Designing an antibody against a DUF2922 domain protein

The target is a DUF2922 domain-containing protein from Candidatus Epulonipiscium sp., and the sequence shown may be just one domain of it. The site spans a helix, a strand and the loops that follow each.

Target sequence: MDTNKVLEMIFVADDGGKITISVPSPKEGLTDQEVDAVMDGIIEANIFSNNHGSLVEKSGARKVTKTIEEITLQ

The starting antibody Fv, with its heavy and light variable domains: VH: QVQLVQSGAEVKKPGSSVKVSCKASGGTESHYSGSWVRQAPGQGLEWMGGIIPTSGTTNYAQKFQGRVTITADESTSTAYMELSSLRSEDTAVYYCARALLLIDLILFWGQGTLVTVSS VL: DIQMTQSPSSLSASVGDRVTITCRASQSIDRRLNWYQQKPGKAPKLLIYAASQLQSGVPSRFSGSGSGTDFTLTISSLQPEDFATYYCQQTYDDVWTFGQGTKVEIK

Co-folded model of the target and the binder:
């Protein structure tokens, strides 16, 4: 059984578009407060600008877990 | 926006120690971890170790364990790397760097400090 | 410490060529792999994070792929400004490591 975990952080850019920054294999026990603080740091660092402009506000965050369980065939 | 300014070049004798400083301006200190990376002339990058300034937690690459000490002074926004028992192969440019905590992306680098170890 | 091995150590290519650089980890690091570009006399610049995510301001001719132990950086059409040394770096554990680097020279 394989398990893949990703932290997805979703931002609003200058033009209103949404931009997702993903962190694979996030640390166990990561709290909502810690994620919130990291997202503030991403906005402050201002190094994720693109054709949508700078990241200006937090839209949401989620942990995504994918589990693969192999089915044995005859 | 985050700027890292390192102390000046040093010439050292084998067996001595060097302490390089790195002063940060701009940015919120609690958002970053600090790293030290060196590069010998014509060689690749070597990560030496890092520090989480708010907790003081350090991690060192095995190659440098026992010779490197990384510290931070939050009141002056300054980090330090001290390397002891210097050898000629320690001649390198030493970079301080900042990574965003949790995503561990090195985003900001200092200008580098040349340390030359010669007899 | 997790060892990162890059291949090749150096290469020469012409403008317009497709360039492929590989990086192998000594254990699975999932996708916690970054790529950096370094030009002579300058600090490294982040190109790709999370194995495949292109950093802001990096041209689309750069791409990354891989997961687990084997990773690839590709430059689809080499440009004169891509003359540099490229490094992979893992951040899977608390002790980070760089690959030894790949020097790209333009013929």
């Amino acid at each position: 059984m394989d398990t893949n975990k990703v932290l997805e952080m979703i931002f609003v850019a200058d033009d209103g578009g949404k931009i997702t920054i993903s962190v694979p294999s996030p640390k166990e026990g990561l709290t909502d407060q810690e994620v919130d603080a990291v997202m503030d740091g991403i906005i402050e660092a201002n190094i994720f600008s693109n054709n949508h402009g700078s990241l200006v506000e937090k839209s949401g965050a989620r942990k995504v877990t994918k589990t693969i369980e192999e089915i044995t065939l005859q | 926006q985050v700027q890292l300014v390192q102390s000046g070049a040093e010439v050292k004798k084998p067996g001595s120690s060097v302490k390089v400083s790195c002063k940060a301006s701009g940015g919120t200190e609690s958002h970053y971890s600090g790293s030290w990376v060196r590069q010998a002339p014509g060689q690749g990058l070597e990560w030496m170790g890092g520090i989480i300034p708010t907790s003081g937690t350090t991690n060192y690459a095995q190659k440098f364990q026992g010779r490197v000490t990384i510290t931070a002074d939050e009141s002056t926004s300054t980090a330090y790397m001290e390397l002891s028992s210097l050898r000629s192969e320690d001649t390198a440019v030493y970079y301080c760097a900042r990574a965003l905590l949790l995503i561990d992306l090195i985003l900001f680098w200092g200008q580098g400090t040349l340390v030359t170890v010669s007899s | 410490d997790i060892q990162m091995t890059q291949s090749p150590s150096s290469l020469s290519a012409s403008v317009g060529d497709r360039v492929t650089i590989t990086c192998r980890a000594s254990q699975s690091i999932d996708r916690r792999l970054n790529w950096y570009q370094q030009k002579p006399g300058k600090a490294p610049k982040l190109l790709i994070y999370a194995a495949s995510q292109l950093q802001s301001g990096v041209p689309s001719r750069f791409s990354g792929s891989g997961s687990g132990t084997d990773f690839t950086l590709t430059i689809s059409s080499l440009q004169p400004e891509d003359f540099a040394t490229y490094y992979c770096q893992q951040t899977y554990d608390d002790v980070w490591t760089f690959g030894q680097g790949t020097k790209v020279e333009i013929k």

Structures and changes in binding alike are computed predictions, not measurements. Antibody residues are prefixed H: (heavy) or L: (light), and unprefixed residue numbers belong to the target. Numbering is sequential along each chain. Each design is made from, and compared with, the template, meaning the best design so far.

1. Problem: In CDR-L1, L:Asp30 hydrogen-bonds to Ser25 and L:Arg31 rests on Pro24. What happens with serine in place of L:Asp30 and lysine in place of L:Arg31? Solution: The design ranks about level, and the template stays. Both contacts survive, probably because serine can still hydrogen-bond and lysine is similarly long, although L:Asp94 loses its salt bridge to Lys27.

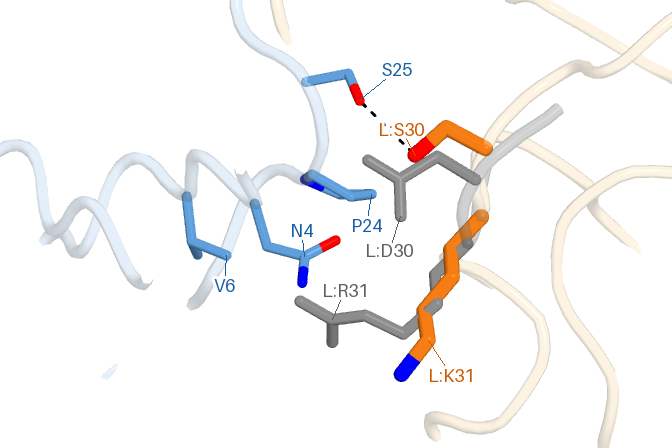
L:Asp30 to serine and L:Arg31 to lysine near Pro24 and Ser25, with old side chains gray, new ones orange and target residues blue. In every panel, a dashed line is a polar contact in that particular model; the discussion ignores those that don't recur across predictions.

2. Problem: Framework residue L:Tyr49 lies against Phe48, while L:Tyr92 in CDR-L3 has no stable contact. How do leucine in place of L:Tyr49 and isoleucine in place of L:Tyr92 fare? Solution: The rank hardly moves, and neither is kept. Leucine only grazes Ile21, and isoleucine Ser25. New hydrogen bonds from L:Arg32 and L:Gln53 to the target backbone may offset the lost ring contact.

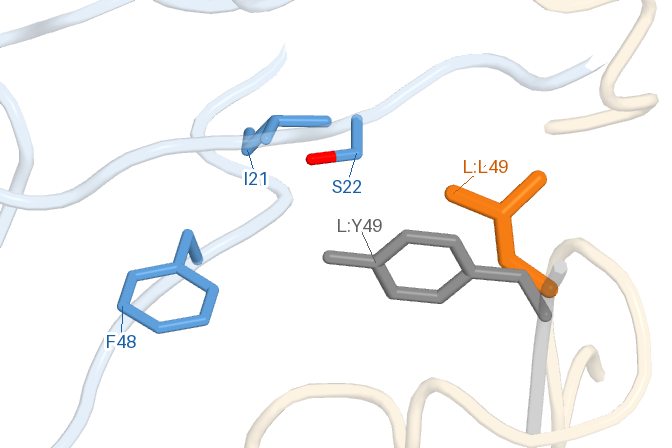
L:Tyr49 to leucine, with Ile21, Ser22 and Phe48.

3. Problem: H:Leu105 in CDR-H3 touches Phe48, and L:Arg32 in CDR-L1 lies on Pro24 and hydrogen-bonds to its backbone. What follows from tyrosine in place of H:Leu105 and aspartate in place of L:Arg32? Solution: This design ranks lower, with no reliable binding arrangement predicted. Aspartate cannot donate arginine's hydrogen bond, and tyrosine may crowd Phe48, so either could be responsible.

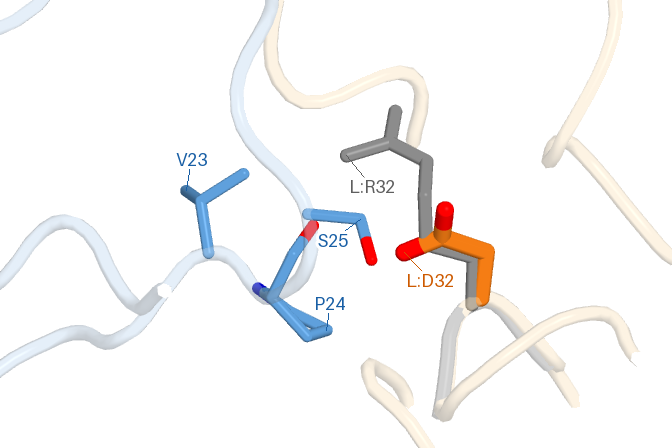
L:Arg32 to aspartate, overlaid on the template's pose, with Val23, Pro24 and Ser25.

4. Problem: H:Leu100 in CDR-H3 sits against Gly41, Ile42 and Ala45 on the helix, and L:Asp94 in CDR-L3 pairs with Lys27. What about tryptophan in place of H:Leu100 and glutamate in place of L:Asp94? Solution: It ranks far lower, and its placement is uncertain. Glutamate keeps the charge, so the likelier cause is a tryptophan too bulky for this close fit.

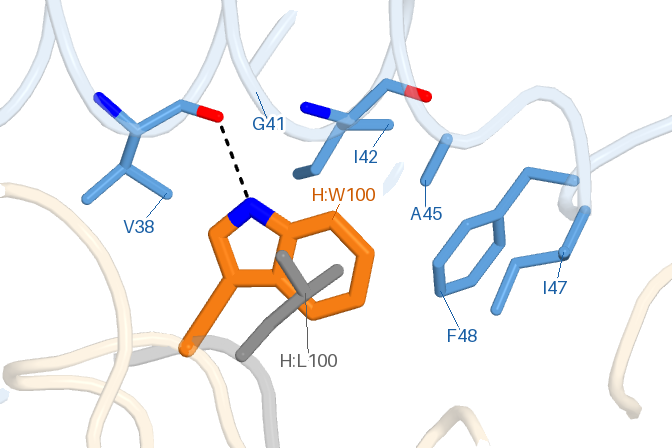
H:Leu100 to tryptophan, with Gly41, Ile42 and Ala45.

5. Problem: H:Leu107 in CDR-H3 contacts Ile47, and L:Asp94 forms the Lys27 salt bridge. What do arginine in place of H:Leu107 and isoleucine in place of L:Asp94 do? Solution: The ranking is essentially unchanged, as is the template. Arginine still lies along Ile47 and adds a hydrogen bond to the Ala45 backbone. Isoleucine makes no lasting contact, so the salt bridge seems either dispensable or compensated.

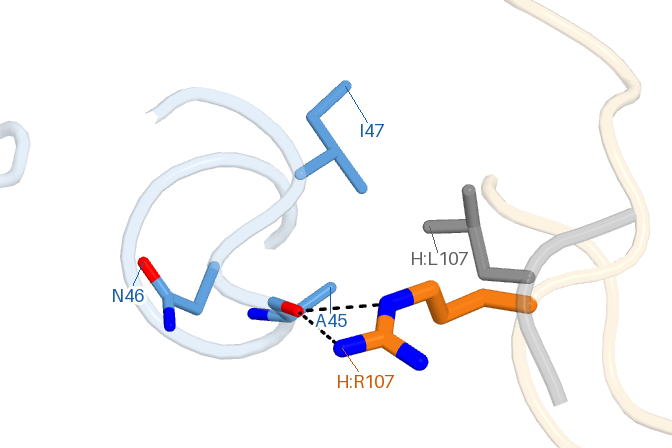
H:Leu107 to arginine, with Ala45, Asn46 and Ile47.

6. Problem: H:Tyr32 in CDR-H1 hydrogen-bonds to Glu44, and L:Tyr49 meets Phe48. Where does a design rank with tryptophan in place of H:Tyr32 and leucine in place of L:Tyr49? Solution: Lower than the template. Tryptophan has no stable contact, leucine just brushes Phe48, and H:Thr28 also loses its bonds to Glu44. Since design 2 tolerates this leucine, the lost grip on Glu44 is the likelier cause.

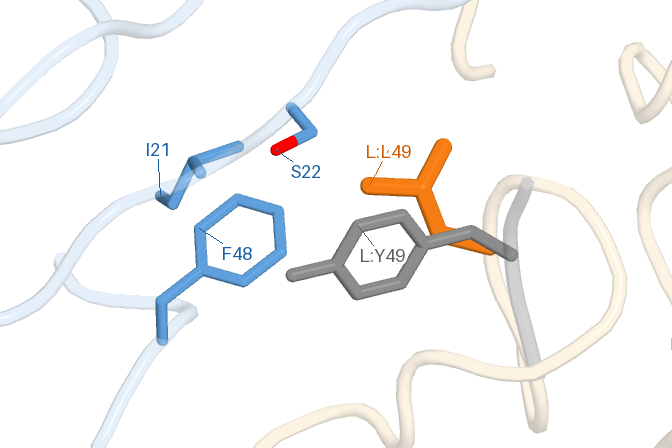
L:Tyr49 to leucine, beside Ile21, Ser22 and Phe48.

7. Problem: H:Gly27 in CDR-H1 grazes Glu44, while L:Ser56 in CDR-L2 touches Phe48 and Ser49 and bonds to the Phe48 backbone. What comes of tyrosine in place of H:Gly27 and alanine in place of L:Ser56? Solution: The two designs rank about equally, so the template stands. The new tyrosine leans on Glu44 and alanine still touches Phe48. The added packing may balance the hydrogen bonds lost at L:56 and H:Tyr32.

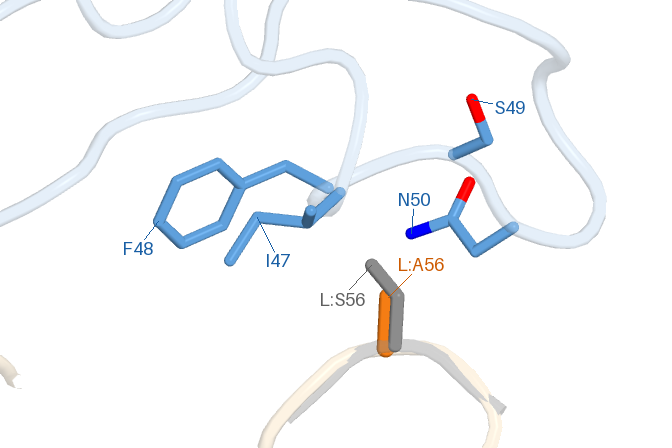
L:Ser56 to alanine, with Ile47, Phe48 and Ser49.

8. Problem: H:Tyr32 bonds to Glu44, and L:Arg32 to the Pro24 backbone. What is the effect of arginine in place of H:Tyr32 and serine in place of L:Arg32? Solution: The design ranks much lower and yields no dependable model of the complex. Serine is probably too short to reach the backbone, but both polar anchors change at once, so their effects cannot be separated.

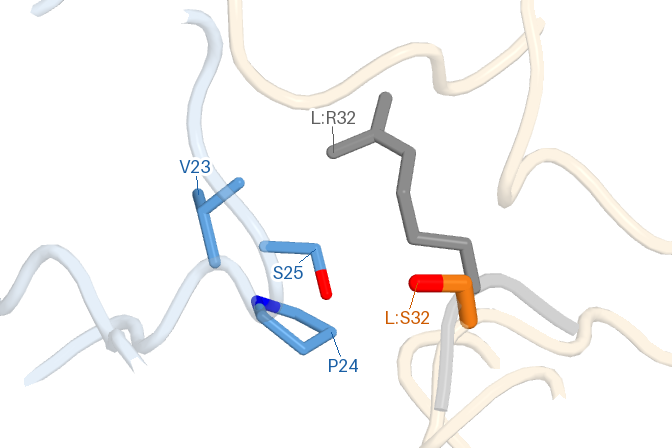
L:Arg32 to serine, with Val23, Pro24 and Ser25.

9. Problem: H:Thr28 in CDR-H1 bonds to Glu44 through both backbone and side chain, and L:Arg32 holds Pro24. How do tyrosine in place of H:Thr28 and isoleucine in place of L:Arg32 compare? Solution: They rank lower. The new tyrosine finds no lasting partner, and H:Tyr32 also releases Glu44. Isoleucine covers Pro24 but cannot hydrogen-bond, suggesting that packing alone does not replace these polar links.

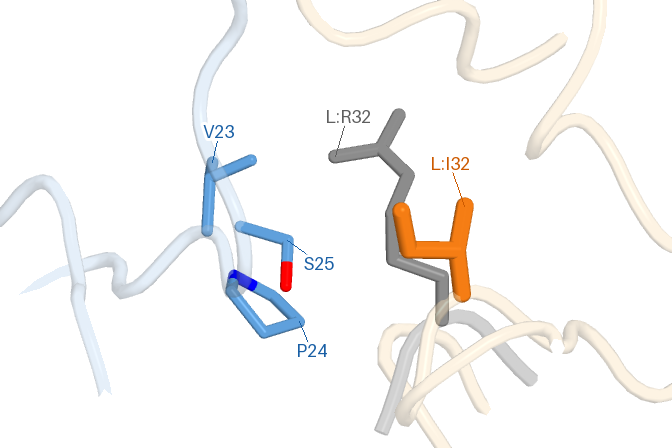
L:Arg32 to isoleucine, with Val23, Pro24 and Ser25.

10. Problem: H:Leu105 and L:Tyr49 both lie against Phe48. What if the design has tyrosine in place of H:Leu105 and serine in place of L:Tyr49? Solution: It ranks below the template, without a trustworthy placement. Enlarging one neighbor of Phe48 while shrinking the other may spoil the nonpolar fit around its ring.

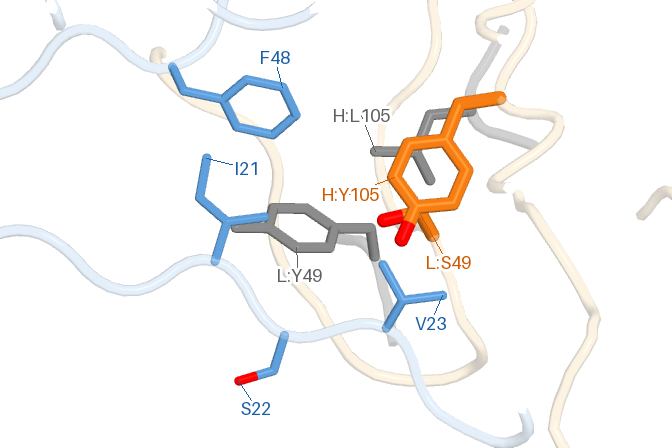
H:Leu105 to tyrosine and L:Tyr49 to serine, with Ile21, Val23 and Phe48.

11. Problem: L:Ser56 contacts Phe48 and Ser49, whereas L:Tyr92 holds nothing steadily. What results from glycine in place of L:Ser56 and arginine in place of L:Tyr92? Solution: The rank is much the same, and neither mutation is kept. Glycine skims Ile47, Phe48 and Ser49, and arginine skims Ser25. With designs 2 and 7, this suggests that both positions are peripheral.

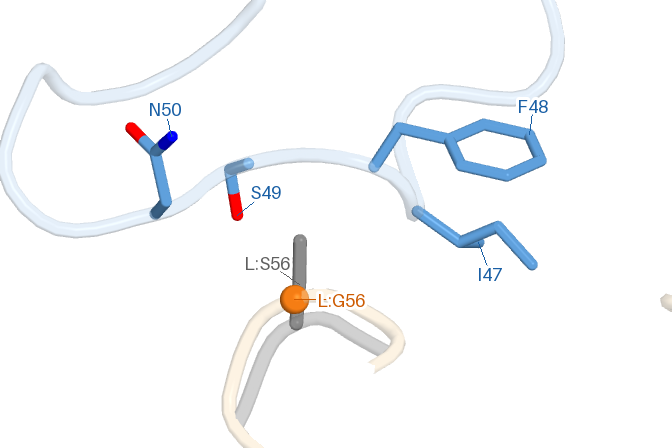
L:Ser56 to glycine, with Ile47, Phe48 and Ser49.

12. Problem: H:His31 in CDR-H1 rests on Asp40 and Gly41, and L:Arg32 on Pro24. How does the model treat asparagine in place of H:His31 and tyrosine in place of L:Arg32? Solution: It ranks the design lower and cannot place it reliably. Asparagine may cover less of the helix. All four replacements of L:Arg32 appear in lower-ranking designs, hinting that arginine matters, though none is tested alone.

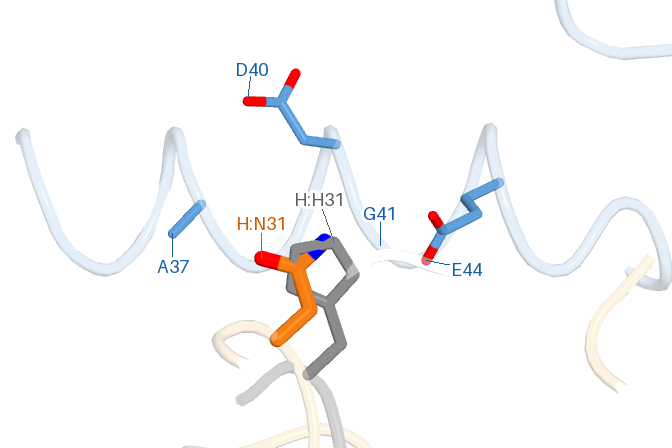
H:His31 to asparagine, with Asp40, Gly41 and Glu44.

13. Problem: H:Ile103 in CDR-H3 touches Val23 and Ile42, and L:Tyr49 touches Phe48. What happens with proline in place of H:Ile103 and asparagine in place of L:Tyr49? Solution: The result ranks lower, and how it docks is unclear. Proline may distort the loop between strand and helix, while asparagine offers Phe48 little nonpolar surface.

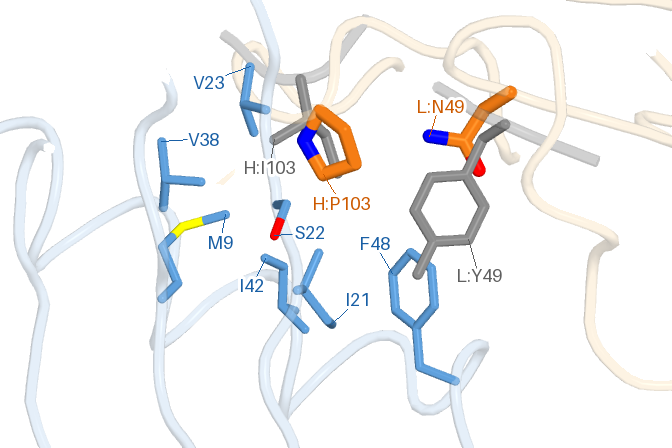
H:Ile103 to proline and L:Tyr49 to asparagine, with Val23, Ile42 and Phe48.

14. Problem: In CDR-H3, H:Leu101 grazes Val38 and H:Phe108 lies on Ala45. What do valine in place of H:Leu101 and isoleucine in place of H:Phe108 bring? Solution: A lower rank. Valine has no steady contact and isoleucine scarcely reaches Ala45. L:Asp30 and L:Arg32 also lose their hydrogen bonds, so the smaller side chains may let the whole antibody shift.

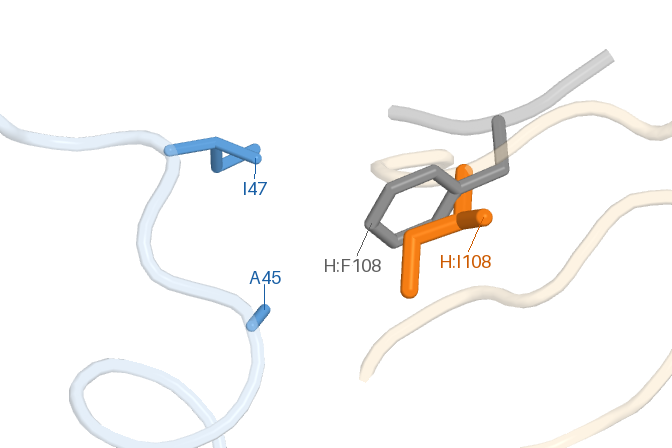
H:Phe108 to isoleucine, with Ala45 and Ile47.

15. Problem: H:Leu102 in CDR-H3 presses on Leu30 and Val38, and L:Arg31 on Pro24. What about glycine in place of H:Leu102 and glutamine in place of L:Arg31? Solution: This design ranks higher and becomes the template. Glycine only brushes the target, but H:Ile103 gains contact with Val38 and H:Asp104 forms a salt bridge with Lys27. L:Gln31 takes over the Ser25 hydrogen bond from L:Asp30, and L:Arg32 moves its backbone bond from Pro24 to Ser25. Glycine may let CDR-H3 settle more snugly, though either mutation could account for the gain.

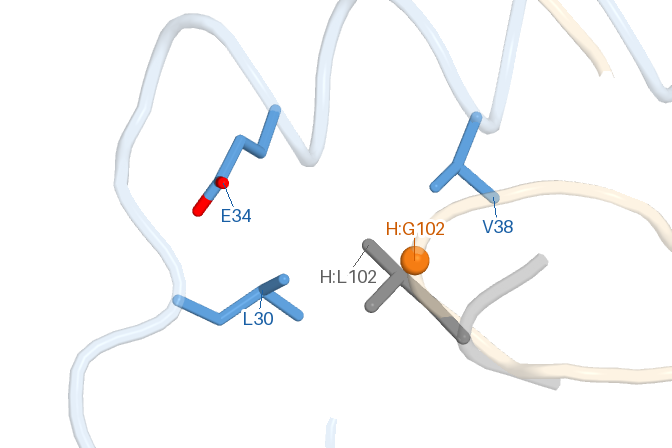
H:Leu102 to glycine, with Leu30, Glu34 and Val38.

16. Problem: H:Leu100 now contacts Gly41 and Ile42, and H:Phe108 still meets Ala45. How do serine in place of H:Leu100 and leucine in place of H:Phe108 fare? Solution: The pair ranks lower than the new template. Leucine maintains the Ala45 contact, but serine merely grazes Val38, and L:Arg32 loses a bond to the Pro26 backbone. Uncovering the nonpolar helix face is the probable cost.

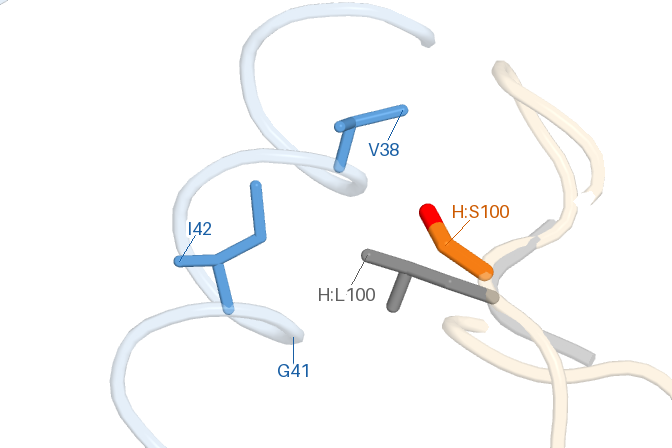
H:Leu100 to serine, with Val38, Gly41 and Ile42.

17. Problem: H:Leu105 touches Phe48, as does L:Gln55 in CDR-L2, which also bonds to the Ile47 backbone. What follows from isoleucine in place of H:Leu105 and methionine in place of L:Gln55? Solution: The design ranks higher, and both mutations enter the template. Isoleucine has no stable contact, methionine lies against Ile47 and Phe48, and L:Tyr49 gains a bond to the Ser22 backbone. A flexible nonpolar side chain plausibly suits this hydrophobic patch, although methionine's share is not isolated.

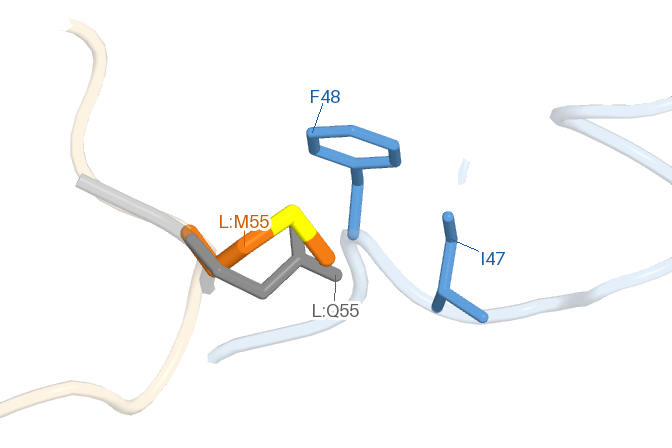
L:Gln55 to methionine, with Ile47 and Phe48.

18. Problem: H:Tyr32 hydrogen-bonds to Glu44, and L:Gln31 to Ser25. What comes of arginine in place of H:Tyr32 and threonine in place of L:Gln31? Solution: It ranks far lower, so the template stays. Arginine makes a salt bridge with Glu44, while the shorter threonine only skims Pro24 and Ser25. The contacts do not explain so large a drop, but design 8 shares both this arginine and a steep fall, making it a suspect.

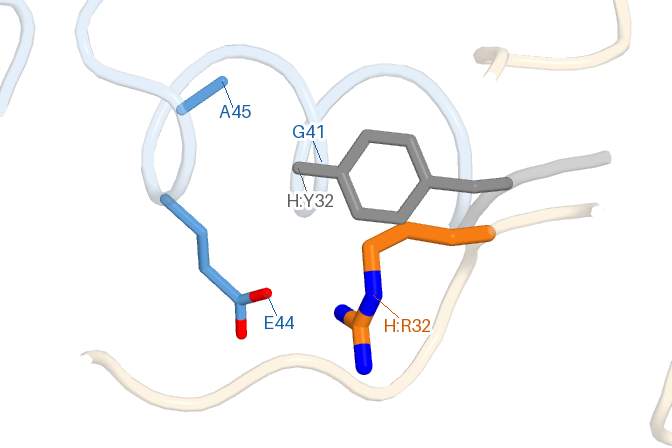
H:Tyr32 to arginine, with Gly41, Glu44 and Ala45.

The best overall is design 17, which carries H:Gly102, H:Ile105, L:Gln31 and L:Met55. It ranks far higher than the starting antibody, and its interface is predicted with moderate confidence.

Final sequences: VH: QVQLVQSGAEVKKPGSSVKVSCKASGGTESHYSGSWVRQAPGQGLEWMGGIIPTSGTTNYAQKFQGRVTITADESTSTAYMELSSLRSEDTAVYYCARALLGIDIILFWGQGTLVTVSS VL: DIQMTQSPSSLSASVGDRVTITCRASQSIDQRLNWYQQKPGKAPKLLIYAASQLMSGVPSRFSGSGSGTDFTLTISSLQPEDFATYYCQQTYDDVWTFGQGTKVEIK

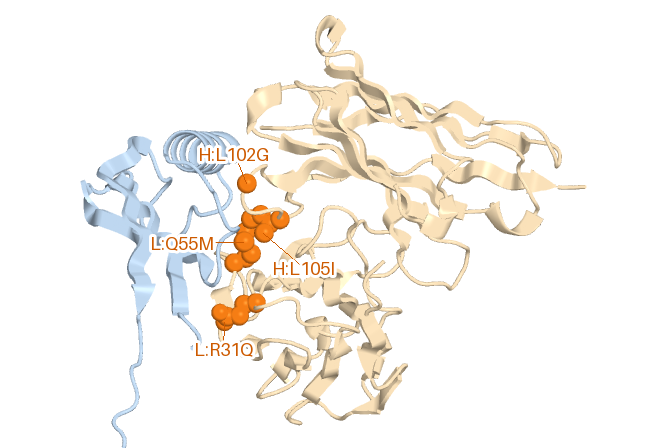
The final complex, with the target pale blue, the antibody pale orange and side chains that differ from the start as orange spheres.

What does this target want from a binder? The predictions favor a nonpolar center with hydrogen bonds on either side. In the center, medium-sized aliphatic residues fit best: H:Leu100 on Gly41 and Ile42, and H:Ile103 on Val23 and Val38, with glycine at H:102 perhaps giving them room. H:Phe108 covers Ala45, while H:Leu107, L:Tyr49 and L:Met55 supply nonpolar surface for Ile47 and Phe48.

On one side, Glu44 takes hydrogen bonds from H:Thr28, H:His31 and H:Tyr32. On the other, the long polar side chains of L:Gln31 and L:Arg32 reach Ser25 and the adjoining backbone, and H:Asp104 pairs with Lys27. L:30, L:56, L:92 and L:94 appear more forgiving.

Because every mutation is tested in a pair, the cautions are inferences. The predictions disfavor replacing L:Arg32 or H:Tyr32, even for a salt bridge, as well as tryptophan or serine at H:100, proline at H:103, tyrosine at H:105 and small polar residues at L:49.